Mutating an antibody Fv against a Mesorhizobium restriction endonuclease

The target was a restriction endonuclease from an unclassified Mesorhizobium, possibly a single domain of it. The site ran from the end of a helix across exposed loops and adjoining strand residues.

Target sequence: MGRLLLLWQDASISTKSIDVSCDLPAAIGLGRATIGCAHVYNQRARGFAATAPLIIGRSMHSSISSHCAGAERVPKAAQAEITQVIAAIDVVAGRGTAPRIRDQFITGLKGRGWSGEVPVSRDSDMTITSMKDGIGLCMQTGNMARMYADLIKLQTLYLDNAITAAVIVLPSQPLALQIGDNIAQATRLERELEIFRKAYHVPTLLIALE

Starting Fv: VH: EVQLEQSGAELMKPGASVKISCKATGYTLTDYVMEWIKQRPGHSLEWIGEISLAAGETYYNEKVKGKVTFTADASSNTAYMQLSSLTSEDSAVYYCARRDSGFDYWGQGTTLTVSS VL: DIELTQSPATLSVTPGDSVSLSCRASQSVRFNLHWYQQKSHESPRLLIKYVSFLESGIPSRFSGSGSGTDFTLSINSVETEDFGVYFCQQRLPGEATFGGGTKLDIK

Folding the sequences together gives this model.
């Protein structure tokens, strides 16, 4: 019964991935954006406001930040789908509302062809939230510490060549304060990704719920 | 729980049109993309296309351009595929299927026979 | 315009044998490869998604492996209910393609 070590040798030798910088030649070589891993939330996708704004059913807004050329590597069509789904969320933010926000978001993604939960490994219950066309997605509306598990899951899938880029959707700081204590929030993750640049180098688009 | 129930077998003449229905129960039709697949006797599965009610979008295999139209009725939770200008090449079993990663639920199939 | 080539076309085995079914893509599909089983006069049934992840309710004797262009469905100790046709399927943006199928027959 000594077969386990033989099966895992190739996985344990994958240290070459540590040398991979988040400076991706393809994203930079295509020359569209200078958005790097430290981009600040100064871009926003706006939901449609063509219908009259009402006190009930307020549209949720979003803003984006790019890590390791994530804004170039995530197709614009996928970005548009995600922001349209966010804009359609009609939950009024407050304590205890995170499950409803998540449910509407996931339902909207699935209606546009995004998957249900995707296992990270066949031997584990660990999953990411969704995937479409090689883009892995994690939505995090829970405890702040869970953001780091999301990074590790996405990095694992990226090293396994299961995804080519990632999206992380989580509350802005103001929204996080409205929905609970110690909630994952986008500004903190963006700053910490700069610190973790060598450890987490998946091309990633951060989308802040507002 | 989740079921896709398709309309019954059809016997049609060349040049006619037919509309195949696919009623979803156990979930809301707008929450998932609906796929359509053709299988001729002794042949593999052939993707026809898909409809997303949530996005208001349809996509068709180039091979069926102009022959197939997808519609849906959210109030009855039913998707439809219309085939026009039927020929003997359209004789097949037609499936609807829900997409959740792979195609996780399939209808029972609708047999279409086109003969003179 | 991705083609999936399955081999062999037919595989005759005795219950209890272990088998491997091959699916080859004309270009890389990364991990966007799924496997289906179709028994006579039935609809296809999803077995494996994303190369290697078993769908809920699928027996553990089924497994999938591969990446890129070369994929394998393995059945460890074939049972009588496993006979039928097996299809691989890729799903990249704007298309879905099925392989030609491998028929698993009883010897």
């Amino acid at each position: 019964m000594g077969r386990l070590l033989l099966l895992w040798q190739d996985a344990s030798i994958s240290t070459k991935s540590i040398d991979v910088s988040c400076d991706l030649p393809a994203a930079i070589g295509l020359g569209r954006a200078t958005i790097g891993c430290a981009h600040v939330y100064n871009q926003r996708a706006r939901g449609f406001a063509a219908t009259a704004p009402l006190i009930i059913g307020r549209s949720m807004h979003s803003s984006i930040s790019s890590h390791c050329a994530g804004a170039e590597r995530v197709p614009k069509a996928a970005q548009a789908e995600i922001t349209q789904v966010i804009a359609a969320i009609d939950v009024v933010a407050g304590r205890g509302t995170a499950p409803r926000i998540r449910d509407q978001f996931i339902t909207g993604l699935k209606g546009r062809g995004w998957s249900g939960e995707v296992p990270v490994s066949r031997d584990s219950d660990m999953t990411i939230t969704s995937m479409k066309d090689g883009i892995g997605l994690c939505m995090q509306t829970g405890n702040m510490a869970r953001m780091y598990a999301d990074l590790i899951k996405l990095q694992t899938l990226y090293l396994d060549n299961a995804i080519t880029a990632a999206v992380i959707v989580l509350p802005s700081q103001p929204l996080a304060l409205q929905i609970g204590d110690n909630i994952a929030q986008a500004t903190r993750l963006e700053r910490e990704l700069e610190i973790f640049r060598k450890a987490y180098h998946v091309p990633t688009l951060l989308i802040a719920l507002e | 729980e989740v079921q896709l129930e398709q309309s019954g077998a059809e016997l049609m003449k060349p040049g006619a049109s037919v509309k195949i229905s696919c009623k979803a129960t156990g979930y809301t039709l707008t929450d998932y993309v609906m796929e359509w697949i053709k299988q001729r006797p002794g042949h593999s599965l052939e993707w026809i296309g898909e409809i997303s009610l949530a996005a208001g979008e349809t996509y068709y295999n180039e091979k069926v351009k102009g022959k197939v139209t997808f519609t849906a009725d959210a109030s009855s939770n039913t998707a439809y595929m219309q085939l026009s200008s039927l020929t003997s090449e359209d004789s097949a079993v037609y499936y609807c299927a829900r997409r959740d990663s792979g195609f996780d639920y399939w209808g029972q199939g609708t047999t279409l026979t086109v003969s003179s | 315009d991705i083609e999936l080539t399955q081999s062999p076309a037919t595989l005759s085995v005795t219950p209890g044998d272990s088998v491997s079914l091959s699916c080859r893509a004309s270009q890389s599909v990364r991990f966007n490869l799924h496997w289906y089983q179709q028994k006579s006069h039935e609809s296809p049934r999803l077995l494996i998604k994303y190369v290697s992840f078993l769908e809920s309710g699928i027996p553990s004797r089924f497994s999938g492996s591969g990446s890129g262009t070369d994929f394998t469905l393995s059945i460890n100790s074939v049972e009588t209910e496993d006979f039928g046709v097996y299809f691989c399927q890729q799903r990249l943006p704007g298309e879905a393609t099925f392989g030609g199928g491998t028929k698993l027959d009883i010897k």

Numbering is sequential along each chain. Antibody residues are marked VH or VL, and unmarked residues belong to the target. All structures and binding outcomes here were computed, not measured. Each variant was built on and compared with the baseline, the best design up to that point.

The first variant was VH R99Q, in CDR-H3, where the arginine lay against target G113. Predicted binding was sharply reduced. The glutamine hydrogen-bonded to the G113 backbone, but the pose shifted, so the long, charged arginine may have helped seat this version of the Fv.

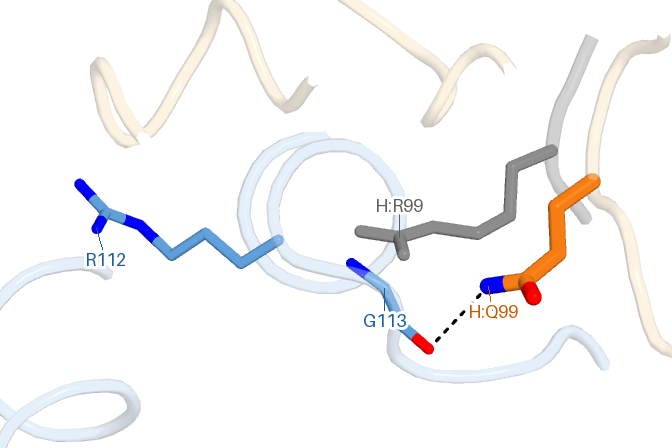
VH R99Q near target R112 and G113, with the old side chain gray, the new one orange and target residues blue. These views use one predicted model apiece and draw its polar contacts as dashes; the discussion ignores those that don't recur across predictions.

VH Y32H replaced a CDR-H1 tyrosine that rested on target K110. Predicted binding was essentially unchanged, and the baseline stayed. The smaller histidine only grazed K110 and G111, suggesting that close packing here contributed little.

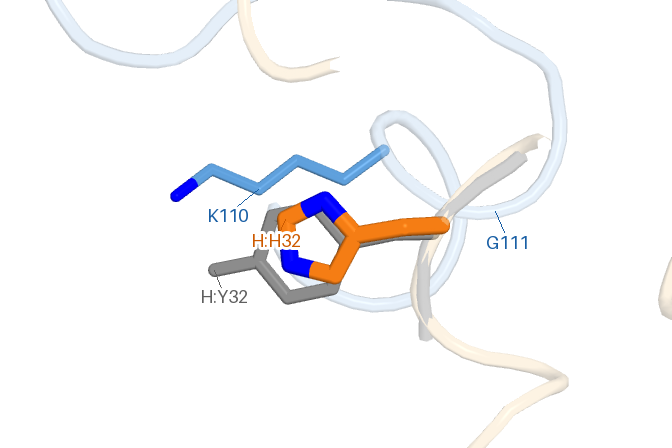
VH Y32H beside target K110 and G111.

VH R99N and D100Q removed both charges from a stretch of CDR-H3. The arginine had touched G113, while the aspartate formed a salt bridge with K110 and a hydrogen bond to the G116 backbone. This variant was expected to be a much weaker binder. It could not be placed reliably on the target. A neutral amide cannot form a salt bridge, a plausible cost, although losing the arginine could also have been responsible.

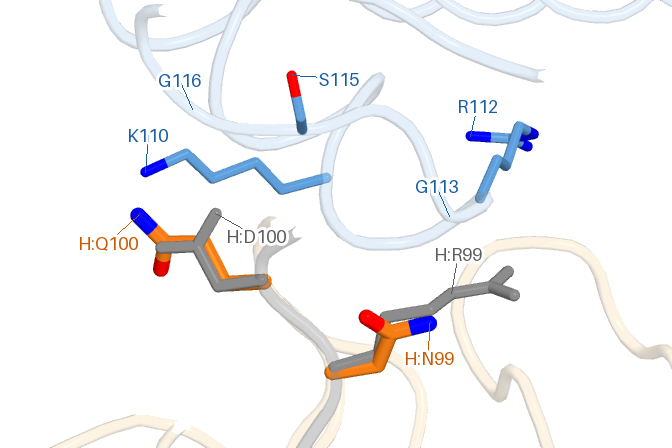
VH R99N and D100Q laid onto the earlier pose, near target K110, G113 and G116.

VH R99Q was then combined with VL F31I, F53W and P93N. The original residues contacted G113, A162, P119 and D133, respectively. The combination came out ahead in the prediction and became the baseline. In a shifted pose, VL I31 reached M131 as well as A162, and VL W53 covered T127 as well as P119. VH Q99 and VL N93 made only glancing contact. Broader nonpolar packing by VL may have offset a mutation that was unfavorable alone, though no single change could be credited.

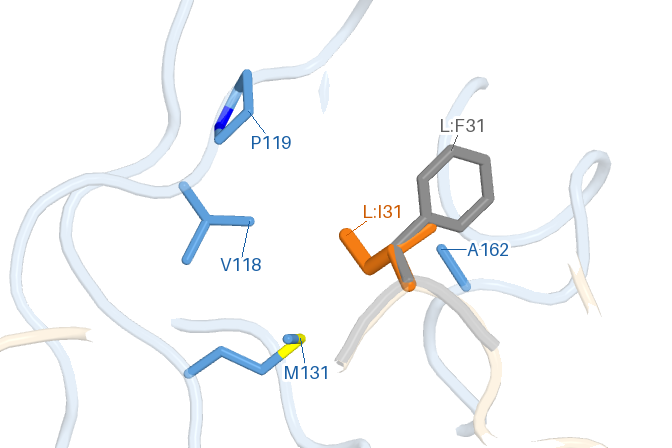
VL F31I near target M131 and A162, with the old binder laid onto the new pose.

VL R91K changed a CDR-L3 arginine that had no consistent contact with the target. Predicted affinity was higher, and the mutation was kept. The lysine did not engage the target either, but VL L92 now packed against D133, VL N93 made a backbone hydrogen bond to it, and VH Q99 bonded to the G113 backbone. The effect was presumably indirect, with a slimmer cation letting nearby loops settle.

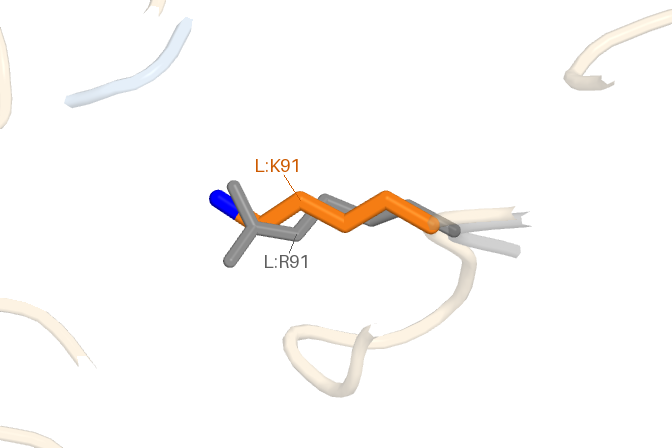
VL R91K with the old binder laid onto the new pose and no target residue close enough to draw.

Next came VH T30N and S101E. The threonine brushed G111, and the CDR-H3 serine hydrogen-bonded to the G116 backbone. Predicted binding was reduced, so neither was kept. The asparagine remained peripheral, while the glutamate lay against G116 and bonded to the E117 backbone instead. VH A55 lost its packing on R112, and VL G94 lost its backbone bond to D133. A longer, acidic side chain may have fitted poorly beside an already acidic target residue.

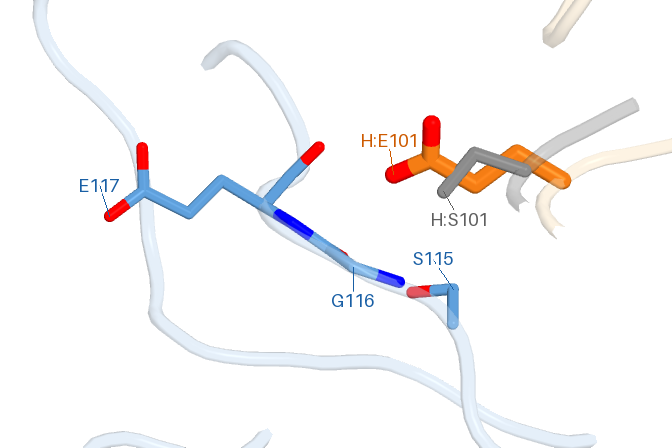
VH S101E alongside target S115, G116 and E117.

VH T30Q was paired with VL S52F, replacing the threonine near G111 and a CDR-L2 serine that touched R122. The pair was expected to help, and both entered the baseline. The glutamine still only skimmed G111, whereas the phenylalanine spread over P119, S121 and R122. VH D100 regained its bond to G116, although VL L92 and N93 lost their hold on D133. An aromatic face suits proline and arginine, making the phenylalanine the likelier contributor, though it was not tested alone.

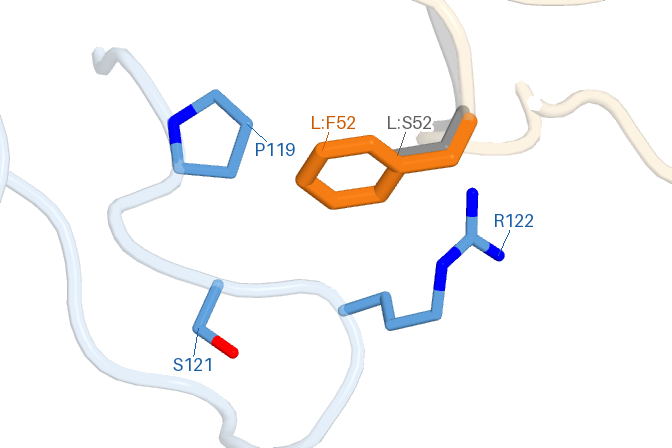
VL S52F against target P119, S121 and R122.

VH A55P and VL I31Y altered a CDR-H2 alanine at the fringe of R112 and the CDR-L1 isoleucine on M131 and A162. The variant came out behind in the prediction and was dropped. The proline packed on R112, but the tyrosine kept only A162. VL L92 and N93 recovered D133, while VH A54 lost its G111 packing and R112 hydrogen bond, and VH D100 lost its bond to G116. Proline may have distorted its loop, or the bulky ring may have fitted poorly.

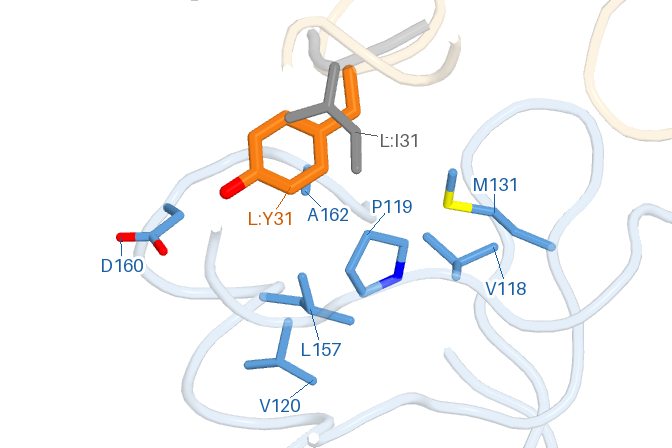
VL I31Y among target V118, M131, L157 and A162.

The following variant carried VH Y32S, S52P and A55T with VL W53F. Beforehand, the tyrosine packed on K110, the serine bonded to the G111 backbone, the alanine grazed R112, and the tryptophan covered E117, P119 and T127. Predicted affinity was lower, and the baseline stood. The new VH residues made only faint contact, and VL F53 retained just P119. Hydrogen bonds from VH A54 and VL G64 to R112, and to R122, respectively, disappeared, as did that from VH D100 to G116. The losses probably added up across both chains.

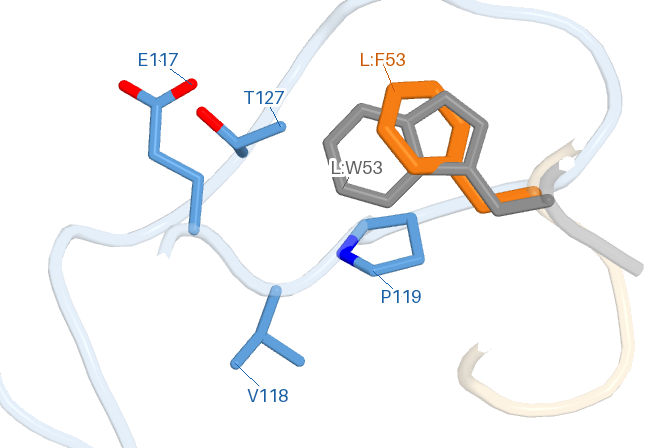
VL W53F near target E117, P119 and T127.

VH Y32F and VL W53K revisited the tyrosine on K110 and the tryptophan over E117, P119 and T127. The prediction came out about level, and neither was adopted. The phenylalanine still packed on K110, so the hydroxyl seemed dispensable. As the pose shifted, the lysine kept P119 and formed a salt bridge with D125, and VL R30 picked up T164. Charge pairing may have compensated for the lost ring.

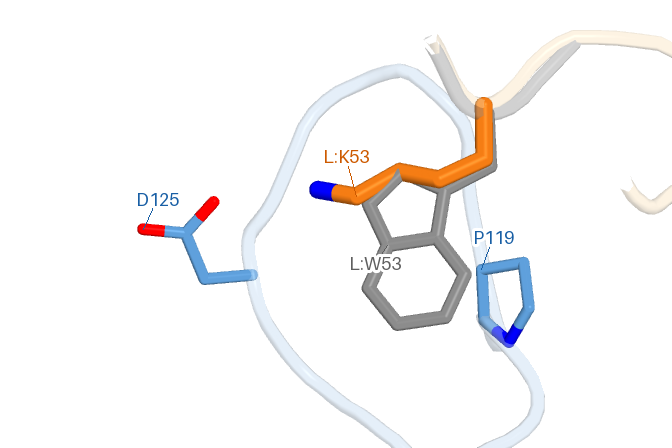
VL W53K near target P119 and D125, with the old binder laid onto the new pose.

VH S52N and VL Y50F each removed a hydroxyl. The serine had bonded to the G111 backbone, and the tyrosine had bonded to S115 while packing on V118, P119 and M131. Predicted binding was about the same, leaving the baseline in place. Both bonds vanished, along with that from VH A54 to R112, but the phenylalanine preserved the packing. The ring apparently mattered more than these hydrogen bonds.

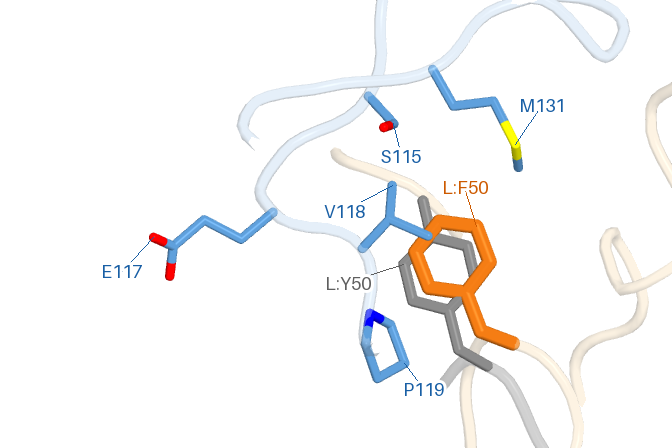
VL Y50F near target S115, V118, P119 and M131.

VH A55D put an acid in place of the alanine that grazed R112. It was expected to make little difference and was not retained. The aspartate packed against R112 but also approached the like-charged E81, and VH A54 lost its bond to R112. Attraction and repulsion may have roughly cancelled.

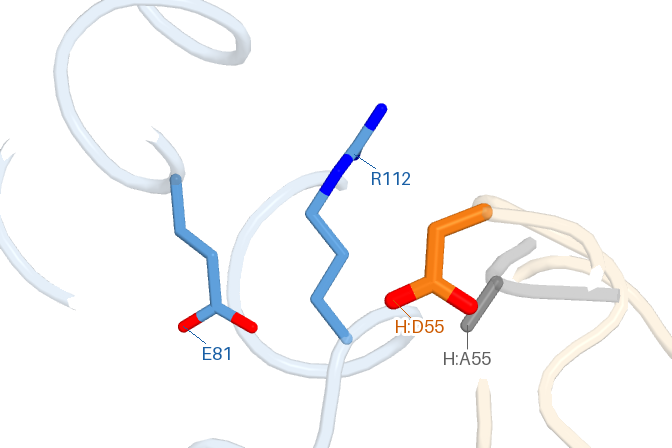
VH A55D near target E81 and R112.

VH Q30T was combined with VL I31L, E55D and E95R. The glutamine skimmed G111, the isoleucine contacted M131 and A162, and neither glutamate had a lasting target contact. Predicted affinity hardly moved, so the baseline was unchanged. The threonine stayed marginal, and VL D55 and R95 stayed off the target. The leucine held only A162, while VL N93 regained its backbone bond to D133. Contact from VL 31 to M131 therefore seemed not to be essential.

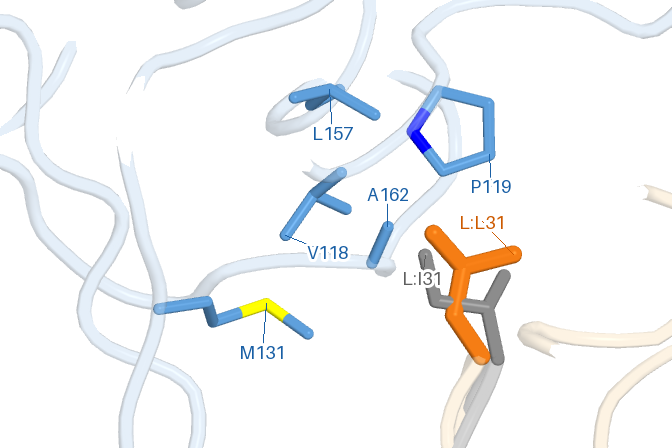
VL I31L near target M131 and A162.

VL I31F and F52R replaced the isoleucine on M131 and A162 and the phenylalanine across P119, S121 and R122. The pair was expected to hurt badly and was discarded. The pose shifted, with VL F31 losing M131 and VL R52 losing P119. VH V33 gained R112, but VL Y50 came off P119, VL W53 came off E117, and framework VL G64 lost its bond to R122. Setting an arginine against target R122 may have been repulsive, and the ring at VL 31 may have added to the disruption.

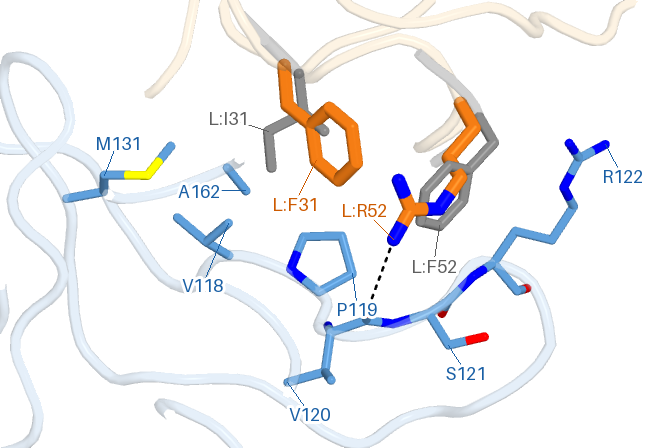
VL I31F and F52R near target P119, R122, M131 and A162.

The best design overall carried VH T30Q and R99Q with VL F31I, S52F, F53W, R91K and P93N. Its interface was modelled with confidence, and it was expected to be a much stronger binder than the starting Fv.

Final Fv: VH: EVQLEQSGAELMKPGASVKISCKATGYTLQDYVMEWIKQRPGHSLEWIGEISLAAGETYYNEKVKGKVTFTADASSNTAYMQLSSLTSEDSAVYYCARQDSGFDYWGQGTTLTVSS VL: DIELTQSPATLSVTPGDSVSLSCRASQSVRINLHWYQQKSHESPRLLIKYVFWLESGIPSRFSGSGSGTDFTLSINSVETEDFGVYFCQQKLNGEATFGGGTKLDIK

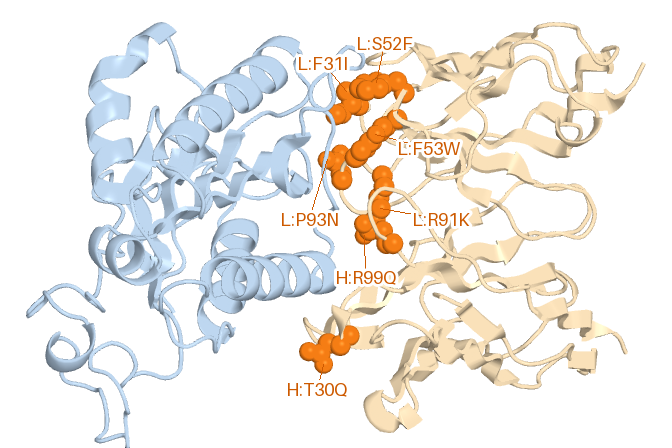
The final complex, with the target pale blue, the binder pale orange and side chains that differ from the start as orange spheres.

For this target, the predictions favored an aromatic CDR-L2 around P119: tyrosine or phenylalanine at VL 50, phenylalanine at VL 52, and tryptophan at VL 53, where a lysine reaching D125 was also tolerated. They favored a branched aliphatic residue at VL 31 against A162, and lysine over arginine at VL 91. On VH, they favored keeping D100 paired with K110 and a small S101 at the G116 backbone. VH D31 and A54 held the backbone of G111 and R112 in the final model, while VH 32 accepted several ring types.

The predictions argued against arginine facing R122, aromatics at VL 31, glutamate at VH 101, prolines in CDR-H2 and a neutral VH 100, although each was seen only alongside other mutations. VH R99Q was unfavorable alone yet part of the best design, so these preferences may depend on the surrounding sequence.